Nanobody substitutions against heat shock protein 20 of Bodo saltans

The target was a putative heat shock protein 20 from Bodo saltans, possibly a single domain of it. The site combined exposed strands with a short helix and neighbouring loops. All structures and binding effects here were predictions and may be mistaken.

Target sequence: MKQMGGSSRYFAMTSSGWQPTTDVVQSERGYRVVTDLAGVKKDDIDVTMENNKLCISGNRPLPEWAQKDHSIVMNERGYGRFERCLQLPNAVQESTLRAALSDGVLEVTMDKIPTTTANTVRGANHIKID

Starting nanobody: EVQLVESGGGLVQPGGSLRLSCAASGRTSSIYVMAWFRQAPGQEREFVAGINFVFDSILYADSVRGRFTNSRDNSKNTLYLQMNSLRAEDTAVYYCAAGRRASGKPSPEPSSFDYWGQGTLVTVSS

Backbone model:
């Protein structure tokens, strides 16, 4: 198991833009998605959630110093359009989607839909509250 | 499908106040931005004020900053626009709009919104 089943299979496909590096963590309550977007302003970020798929997209323009008076020696950073989409394995409450950008890091959170017990479903059991 | 219904428009004197409401119904769980736009005769529709629920931000056009306040009643999916110190140039049809894309842009364009109300007329006249 490691899986995360977890694991890398929880994440969605890329698009044609550059892909910012992203971690996803979860708890019983929900997901936190942490994405490196150094140099990207909030004005240039879009967030959508549809069919349990979170997409973070936007644009990182070339800085002014890179556009004039310089020749490129190494260029490993992505510029231009970016997109990272993630298919989340558990159903989420879309209305709880929140995002904040701080220090070049975008954090996106959302709550999972509570199971009705399967925990419930298997047995009823308990649910505990079930 | 989302439906938006505006109310609260009317005739008011310069310097007066008016409060617009926009009630959203239908599949609203993934509405992440709501906004007010206005259109005066012979003009294009212009952004007035908006709320981005994902980034928790409230945006205003410069022409209304300090005079208008945008707010939301989360329990009823209702967006409000409190308009104070009204001027003749505020005369317009005011439209409520809602969108599923949470853009961080400070002045969303009308094309960014998926749903629109029918509009409510505000007339500021002596």
């Amino acid at each position: 198991m490691k899986q995360m089943g977890g694991s890398s299979r929880y994440f969605a496909m890329t698009s044609s833009g550059w892909q910012p590096t992203t971690d996803v963590v979860q708890s019983e309550r929900g997901y936190r998605v942490v994405t490196d977007l150094a140099g990207v302003k909030k004005d240039d970020i879009d967030v959508t959630m549809e069919n349990n798929k979170l997409c973070i997209s936007g644009n990182r323009p070339l800085p002014e110093w890179a556009q004039k008076d310089h020749s490129i020696v190494m260029n490993e950073r992505g510029y231009g359009r970016f997109e990272r989409c993630l298919q989340l394995p558990n159903a989420v409450q879309e209305s709880t989607l929140r995002a904040a950008l701080s220090d070049g890091v975008l954090e996106v959170t959302m709550d999972k839909i509570p199971t009705t017990t399967a925990n419930t479903v298997r047995g009823a059991n308990h649910i505990k509250i079930d | 499908e989302v439906q938006l219904v505006e109310s609260g428009g009317g005739l008011v004197q310069p310097g007066g106040s008016l409060r617009l409401s926009c009630a959203a119904s239908g599949r609203t769980s993934s509405i992440y931005v709501m906004a007010w736009f206005r259109q005066a005769p012979g003009q294009e529709r212009e952004f007035v004020a908006g709320i981005n629920f994902v980034f928790d931000s409230i945006l205003y056009a410069d022409s209304v900053r300090g005079r208008f306040t945008n707010s939301r009643d989360n329990s009823k999916n209702t967006l409000y626009l409190q308009m104070n110190s009204l001027r003749a140039e505020d005369t317009a049809v005011y439209y409520c709009a809602a969108g599923r894309r949470a853009s961080g842009k400070p002045s969303p364009e009308p094309s960014s919104f998926d749903y629109w109300g029918q509009g409510t007329l505000v007339t500021v006249s002596s």

Numbering runs sequentially along each chain, without an antibody scheme. At the start, the binder's CDR1 lay against target Met49, Glu94, Ser95 and Leu97. CDR2 set Val54 and Phe55 into a largely hydrophobic patch around target Ala99. CDR3 followed the target strand from Ile45 to Thr48, forming backbone hydrogen bonds. Each candidate was made from the best design so far, the template, and compared with it. All substitutions were in the binder.

The first candidate changed tyrosine 32 to tryptophan in CDR1, and predicted binding was greatly reduced. Tyr32 had rested against target Met49, Glu94 and Leu97 and hydrogen bonded to the Glu94 backbone. The variant could not be placed reliably, so its contacts were unknown. The larger indole may have fitted this space poorly.

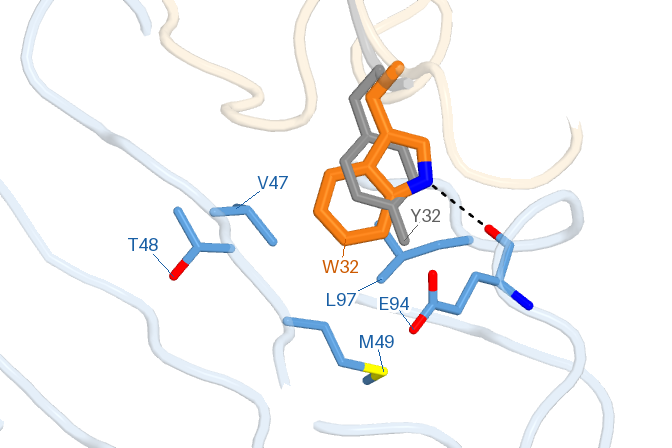
Tyrosine 32 to tryptophan near target Met49, Glu94 and Leu97, with the old side chain gray, the new one orange and target residues blue. Dashes in these pictures mark polar contacts in a single prediction; the text counts only contacts that most of the models share.

Serine 30 to arginine in CDR1, together with phenylalanine 55 to tyrosine in CDR2, was predicted to be very harmful. Ser30 had touched target Glu94, while Phe55 had nestled among Lys42, Ile45, Val47, Ala99 and Leu106. No dependable binding mode emerged. Burying a hydroxyl among mostly nonpolar side chains could be costly, but the arginine might equally have been responsible.

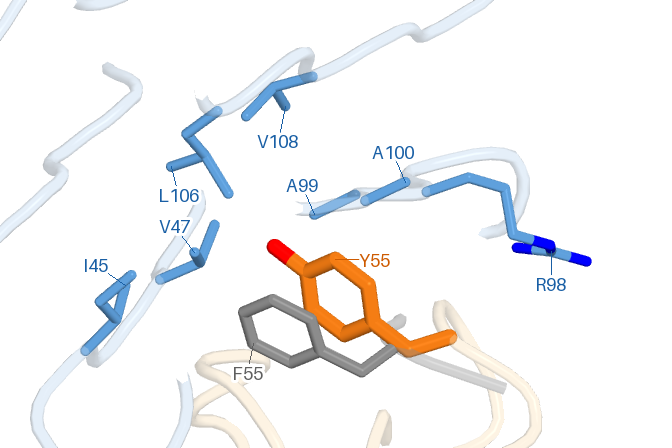
Phenylalanine 55 to tyrosine, overlaid on the template's pose, near target Ile45, Val47, Ala99 and Leu106.

Next came serine 29 to lysine in CDR1 and arginine 101 to tryptophan in CDR3, with a strongly negative predicted effect. Ser29 had shared a backbone hydrogen bond with target Ser95, and Arg101 had lain over Asp46 and Thr48, forming a salt bridge with Asp46. The new complex was too uncertain to read. A rigid, bulky ring may have suited that polar surface badly, though neither substitution was tested alone.

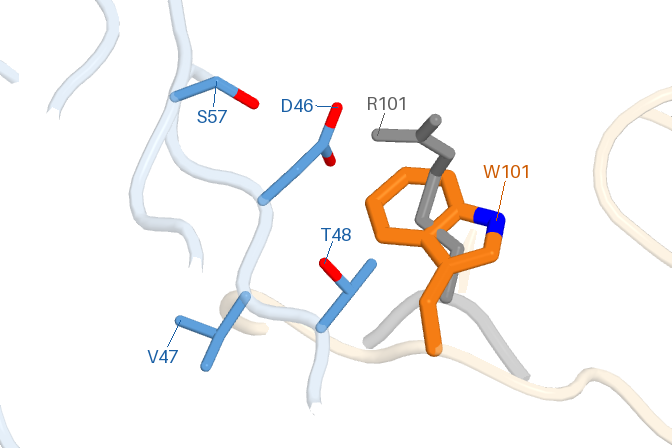
Arginine 101 to tryptophan, overlaid on the template's pose, near target Asp46, Val47 and Thr48.

Serine 57 to methionine in CDR2 with arginine 101 to histidine left predicted binding essentially unchanged. Either residue at 57 only grazed target Lys42. His101 stayed against Asp46 and Thr48, with a hydrogen bond replacing the salt bridge. Binder Arg100 gained a salt bridge to target Glu50 and a backbone hydrogen bond to Thr48. Binder Tyr32 left Glu94 and bonded to the Met49 backbone, and Ser103 lost its hydrogen bond to Asp46. Gains and losses may have cancelled, and the template was kept.

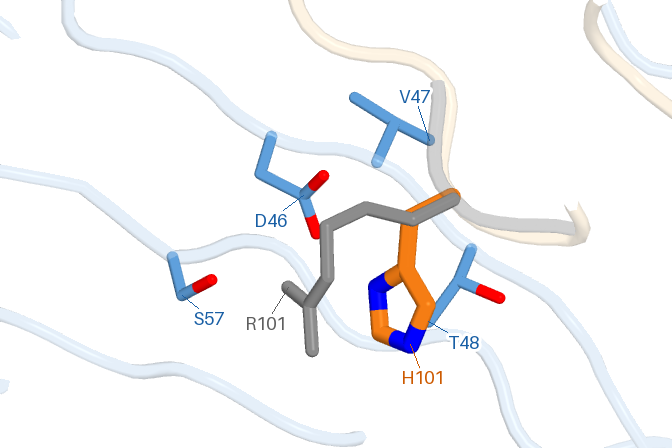
Arginine 101 to histidine beside target Asp46, Val47 and Thr48.

For arginine 100 to tyrosine in CDR3, the predicted effect was negative. Both side chains made only marginal contact with target Val47 and Thr48, and binder Ser30 even gained a hydrogen bond to Glu94, so the contacts did not explain the decline. Losing a positive charge within reach of target Glu50 was one possibility.

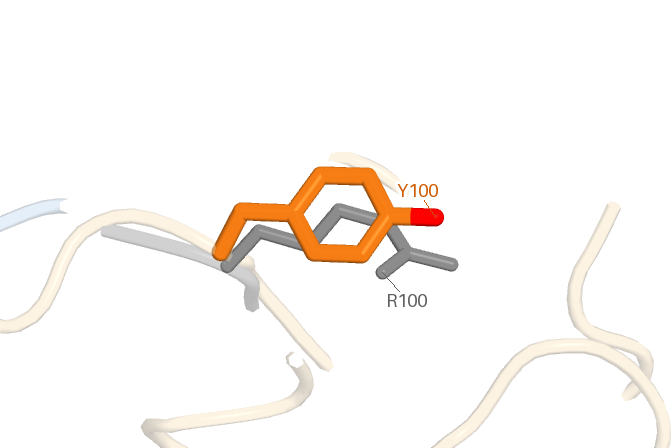
Arginine 100 to tyrosine, with no target residue close enough to be drawn.

A candidate combining serine 29 to arginine with serine 103 to methionine in CDR3 had reduced predicted binding. Arg29 traded the backbone hydrogen bond with target Ser95 for a salt bridge with Glu94, and binder Arg100 paired with Glu50. Ser103 had hydrogen bonded to target Asp46, whereas Met103 merely brushed Ile45 and Asp46. The new charge pairs apparently did not make up for what was lost.

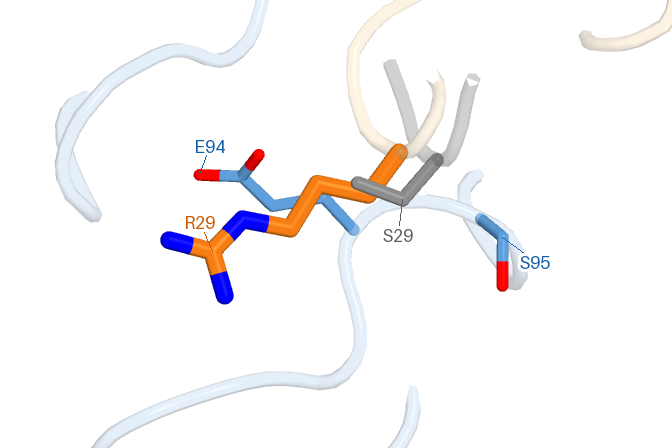
Serine 29 to arginine beside target Glu94 and Ser95.

Serine 103 to arginine, made alone, was predicted to be harmful. The arginine lay against target Asp46 and replaced the serine's hydrogen bond with a salt bridge. Contact with target Asp43 passed from binder Pro106 to Lys105, hinting at a shift in the loop. Together with the methionine variant, this suggested that long side chains suited position 103 poorly, even with a complementary charge.

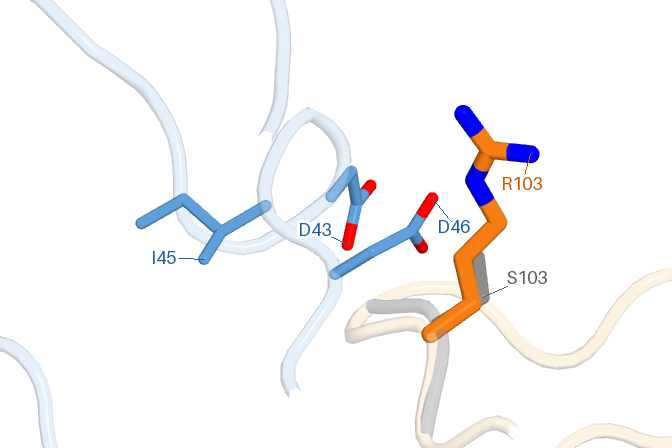
Serine 103 to arginine near target Asp43, Ile45 and Asp46.

Arginine 101 to lysine and proline 106 to serine, both in CDR3, improved predicted binding. Lys101 remained against target Asp46 and Thr48, although without the salt bridge. Where Pro106 had simply touched target Asp43, Ser106 hydrogen bonded to it through its backbone. Unlike proline, serine has an amide hydrogen to donate, which offered a plausible explanation, but the two effects could not be separated. Both substitutions were carried forward in the new template.

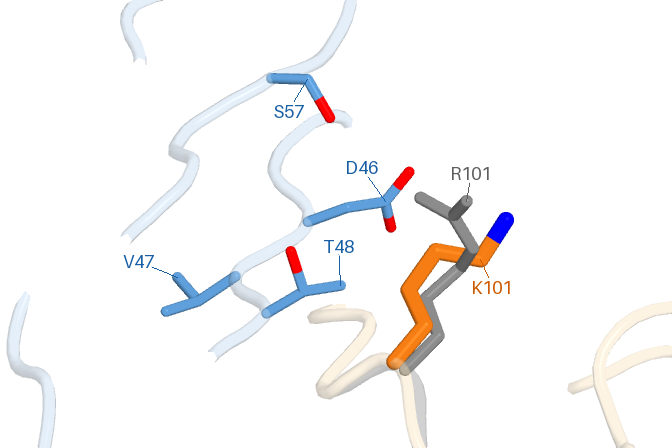
Arginine 101 to lysine beside target Asp46, Val47 and Thr48.

On that template, arginine 100 to glycine was predicted to be very harmful. Arg100 had only skimmed target Val47, Thr48 and Glu50, yet the variant had no trustworthy placement. Such light contact did not account for the result. As with tyrosine, the charge near Glu50 was gone, and glycine may also have loosened CDR3.

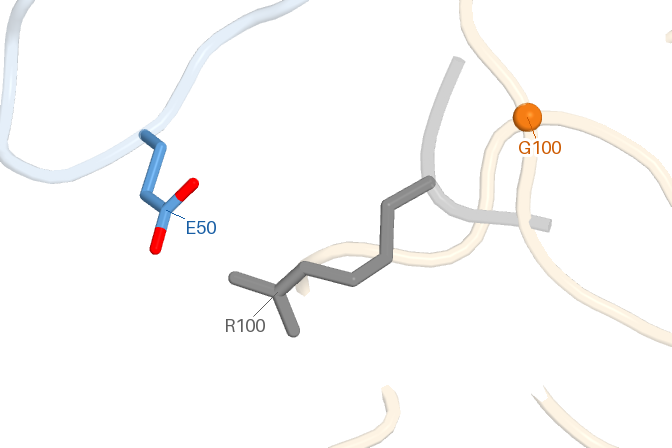
Arginine 100 to glycine, overlaid on the template's pose, near target Glu50.

With tyrosine 32 to asparagine, predicted binding was sharply reduced. In this template Tyr32 hydrogen bonded to the target Met49 backbone and lay against Met49, Glu94 and Leu97. The variant's position on the target remained unresolved. A short, polar amide probably could not cover the nonpolar surface of Met49 and Leu97.

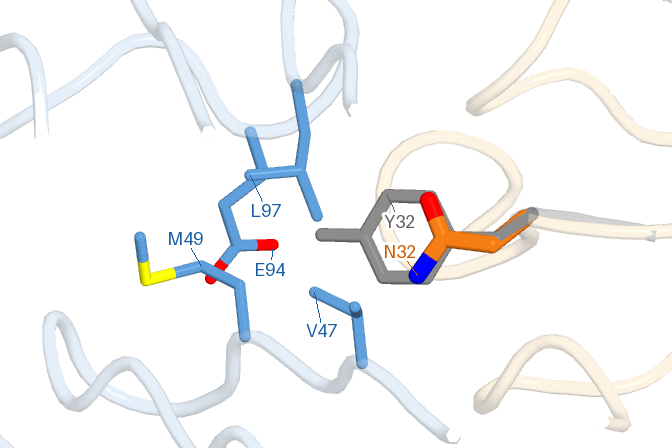
Tyrosine 32 to asparagine, overlaid on the template's pose, near target Met49, Glu94 and Leu97.

Serine 29 to aspartate with tyrosine 32 to leucine was predicted to be harmless, though without a gain. Asp29 sat loosely by target Glu94 and Ser95, lacking the earlier backbone hydrogen bond. Leu32 kept only the contact with Leu97, and binder Ala102 lost its packing against Val47. The contacts did not explain this tolerance, but a medium-sized hydrophobic residue at 32 seemed adequate in this pairing. The template stayed as it was.

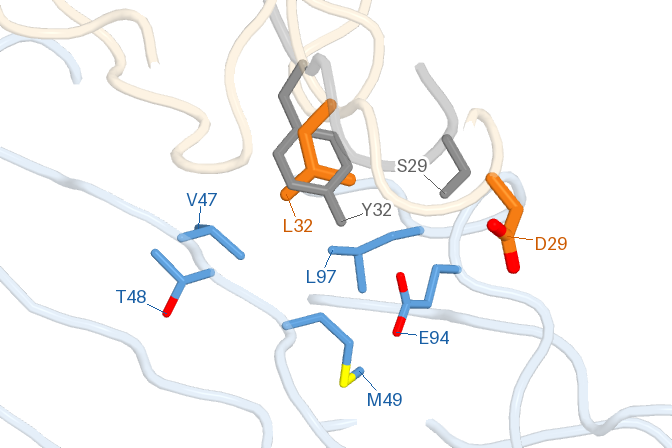
Tyrosine 32 to leucine, in the candidate also carrying serine 29 to aspartate, near target Met49, Glu94 and Leu97.

Tyrosine 32 to leucine was then paired with serine 57 to tryptophan, and the predicted effect was strongly negative. Leu32 again retained only target Leu97. Trp57 pressed against Lys42, which the serine had hardly reached, and binder Ser29 lost its backbone hydrogen bond to Ser95. Since leucine had been tolerated with a different partner, the bulky tryptophan was the likelier cause, although Asp29 might have compensated in the earlier pair.

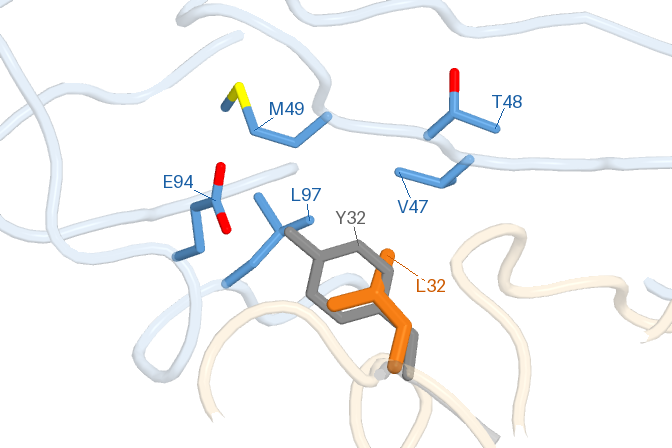
Tyrosine 32 to leucine near target Val47, Met49, Glu94 and Leu97.

Serine 103 to threonine was predicted to be helpful. Threonine kept the hydrogen bond to target Asp46, so the contacts alone did not explain the gain. Unlike methionine or arginine, it preserved a hydroxyl close to the backbone, and its branched side chain may have steadied the extended shape of CDR3 along the target strand. This candidate became the template.

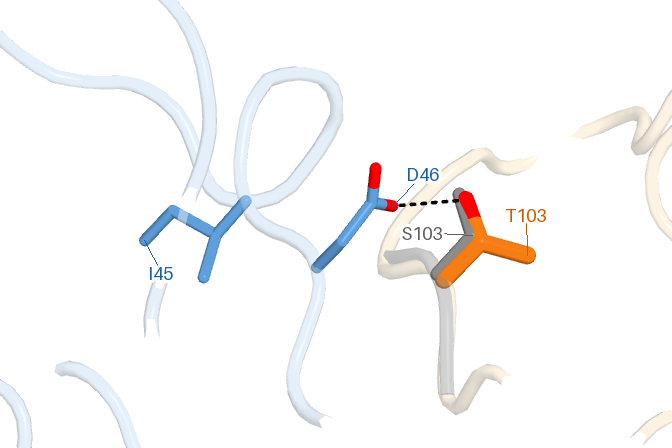
Serine 103 to threonine beside target Ile45 and Asp46.

Changing phenylalanine 53 to valine in CDR2 greatly reduced predicted binding. Phe53 had made only glancing contact with target Leu97 and Arg98, and the variant yielded no reliable complex. Direct contacts offered little explanation. The ring may have supported the loop that presented binder Val54 and Phe55.

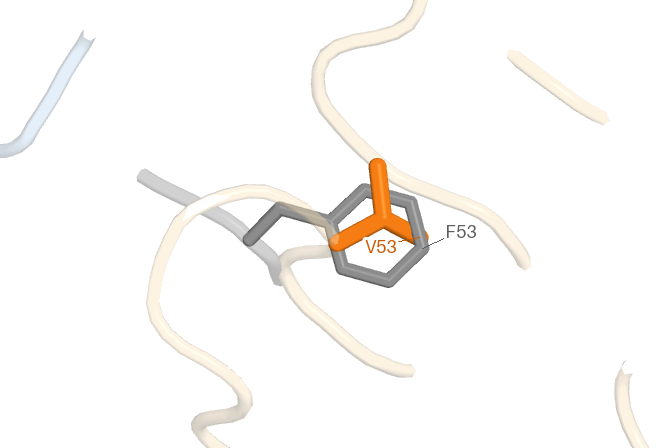
Phenylalanine 53 to valine, overlaid on the template's pose, with no target residue close enough to be drawn.

After serine 57 to threonine, predicted binding was about the same. Both residues stayed at the fringe of target Lys42, as methionine had, suggesting that this position contributed little when its side chain was of modest bulk. The substitution was not carried forward.

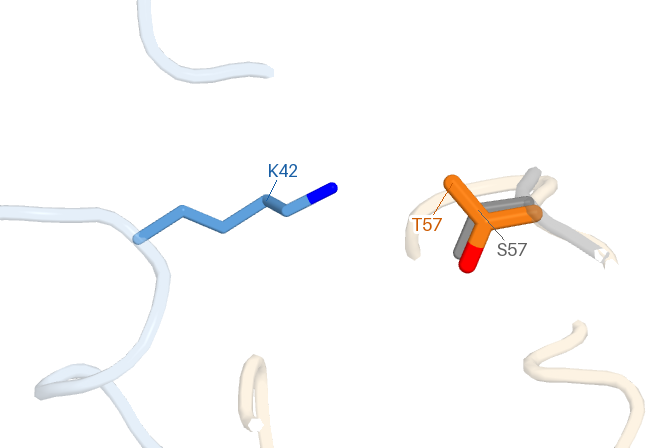
Serine 57 to threonine near target Lys42.

The best design overall carried arginine 101 to lysine, serine 103 to threonine and proline 106 to serine. Its predicted binding was greatly improved over the start, and its interface was modelled with confidence.

Final nanobody: EVQLVESGGGLVQPGGSLRLSCAASGRTSSIYVMAWFRQAPGQEREFVAGINFVFDSILYADSVRGRFTNSRDNSKNTLYLQMNSLRAEDTAVYYCAAGRKATGKSSPEPSSFDYWGQGTLVTVSS

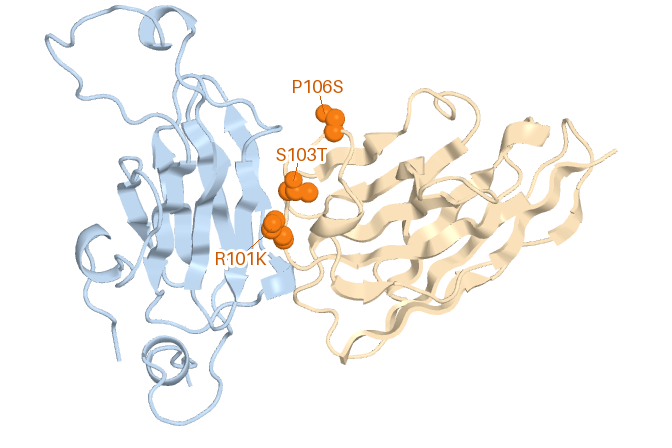
The final complex, with the target pale blue, the binder pale orange and the side chains that differ from the start as orange spheres.

The predictions favored a CDR3 running along the target strand, with binder Ala102 and Gly104 bonded to the backbones of Val47 and Ile45. The acidic residues along this edge were best served by a short hydroxyl side chain at binder 103, preferably threonine, for Asp46, and by arginine at 100, which paired with Glu50 in the final model. Lys101 over target Asp46 and Thr48 and Ser106 bonded to Asp43 were favored as a pair.

In the models, hydrophobic contacts carried much of the remaining interface. Binder Val54 and Phe55 covered the patch around target Ala99, with Phe53 apparently needed beside them. Tyr32 covered target Met49 and Leu97, with leucine tolerated in only one pairing, while binder Ser29 held Glu94 and Ser95 through hydrogen bonds.

The predictions argued against tryptophan or asparagine at binder 32, long side chains at 103, replacing Arg100 and shrinking Phe53. Tyrosine at 55, arginine at 30, lysine or arginine at 29 and tryptophan at 57 or 101 were suspect, but appeared only in combinations. Neither an added salt bridge nor a residue's light contact with the target was a dependable guide to predicted binding.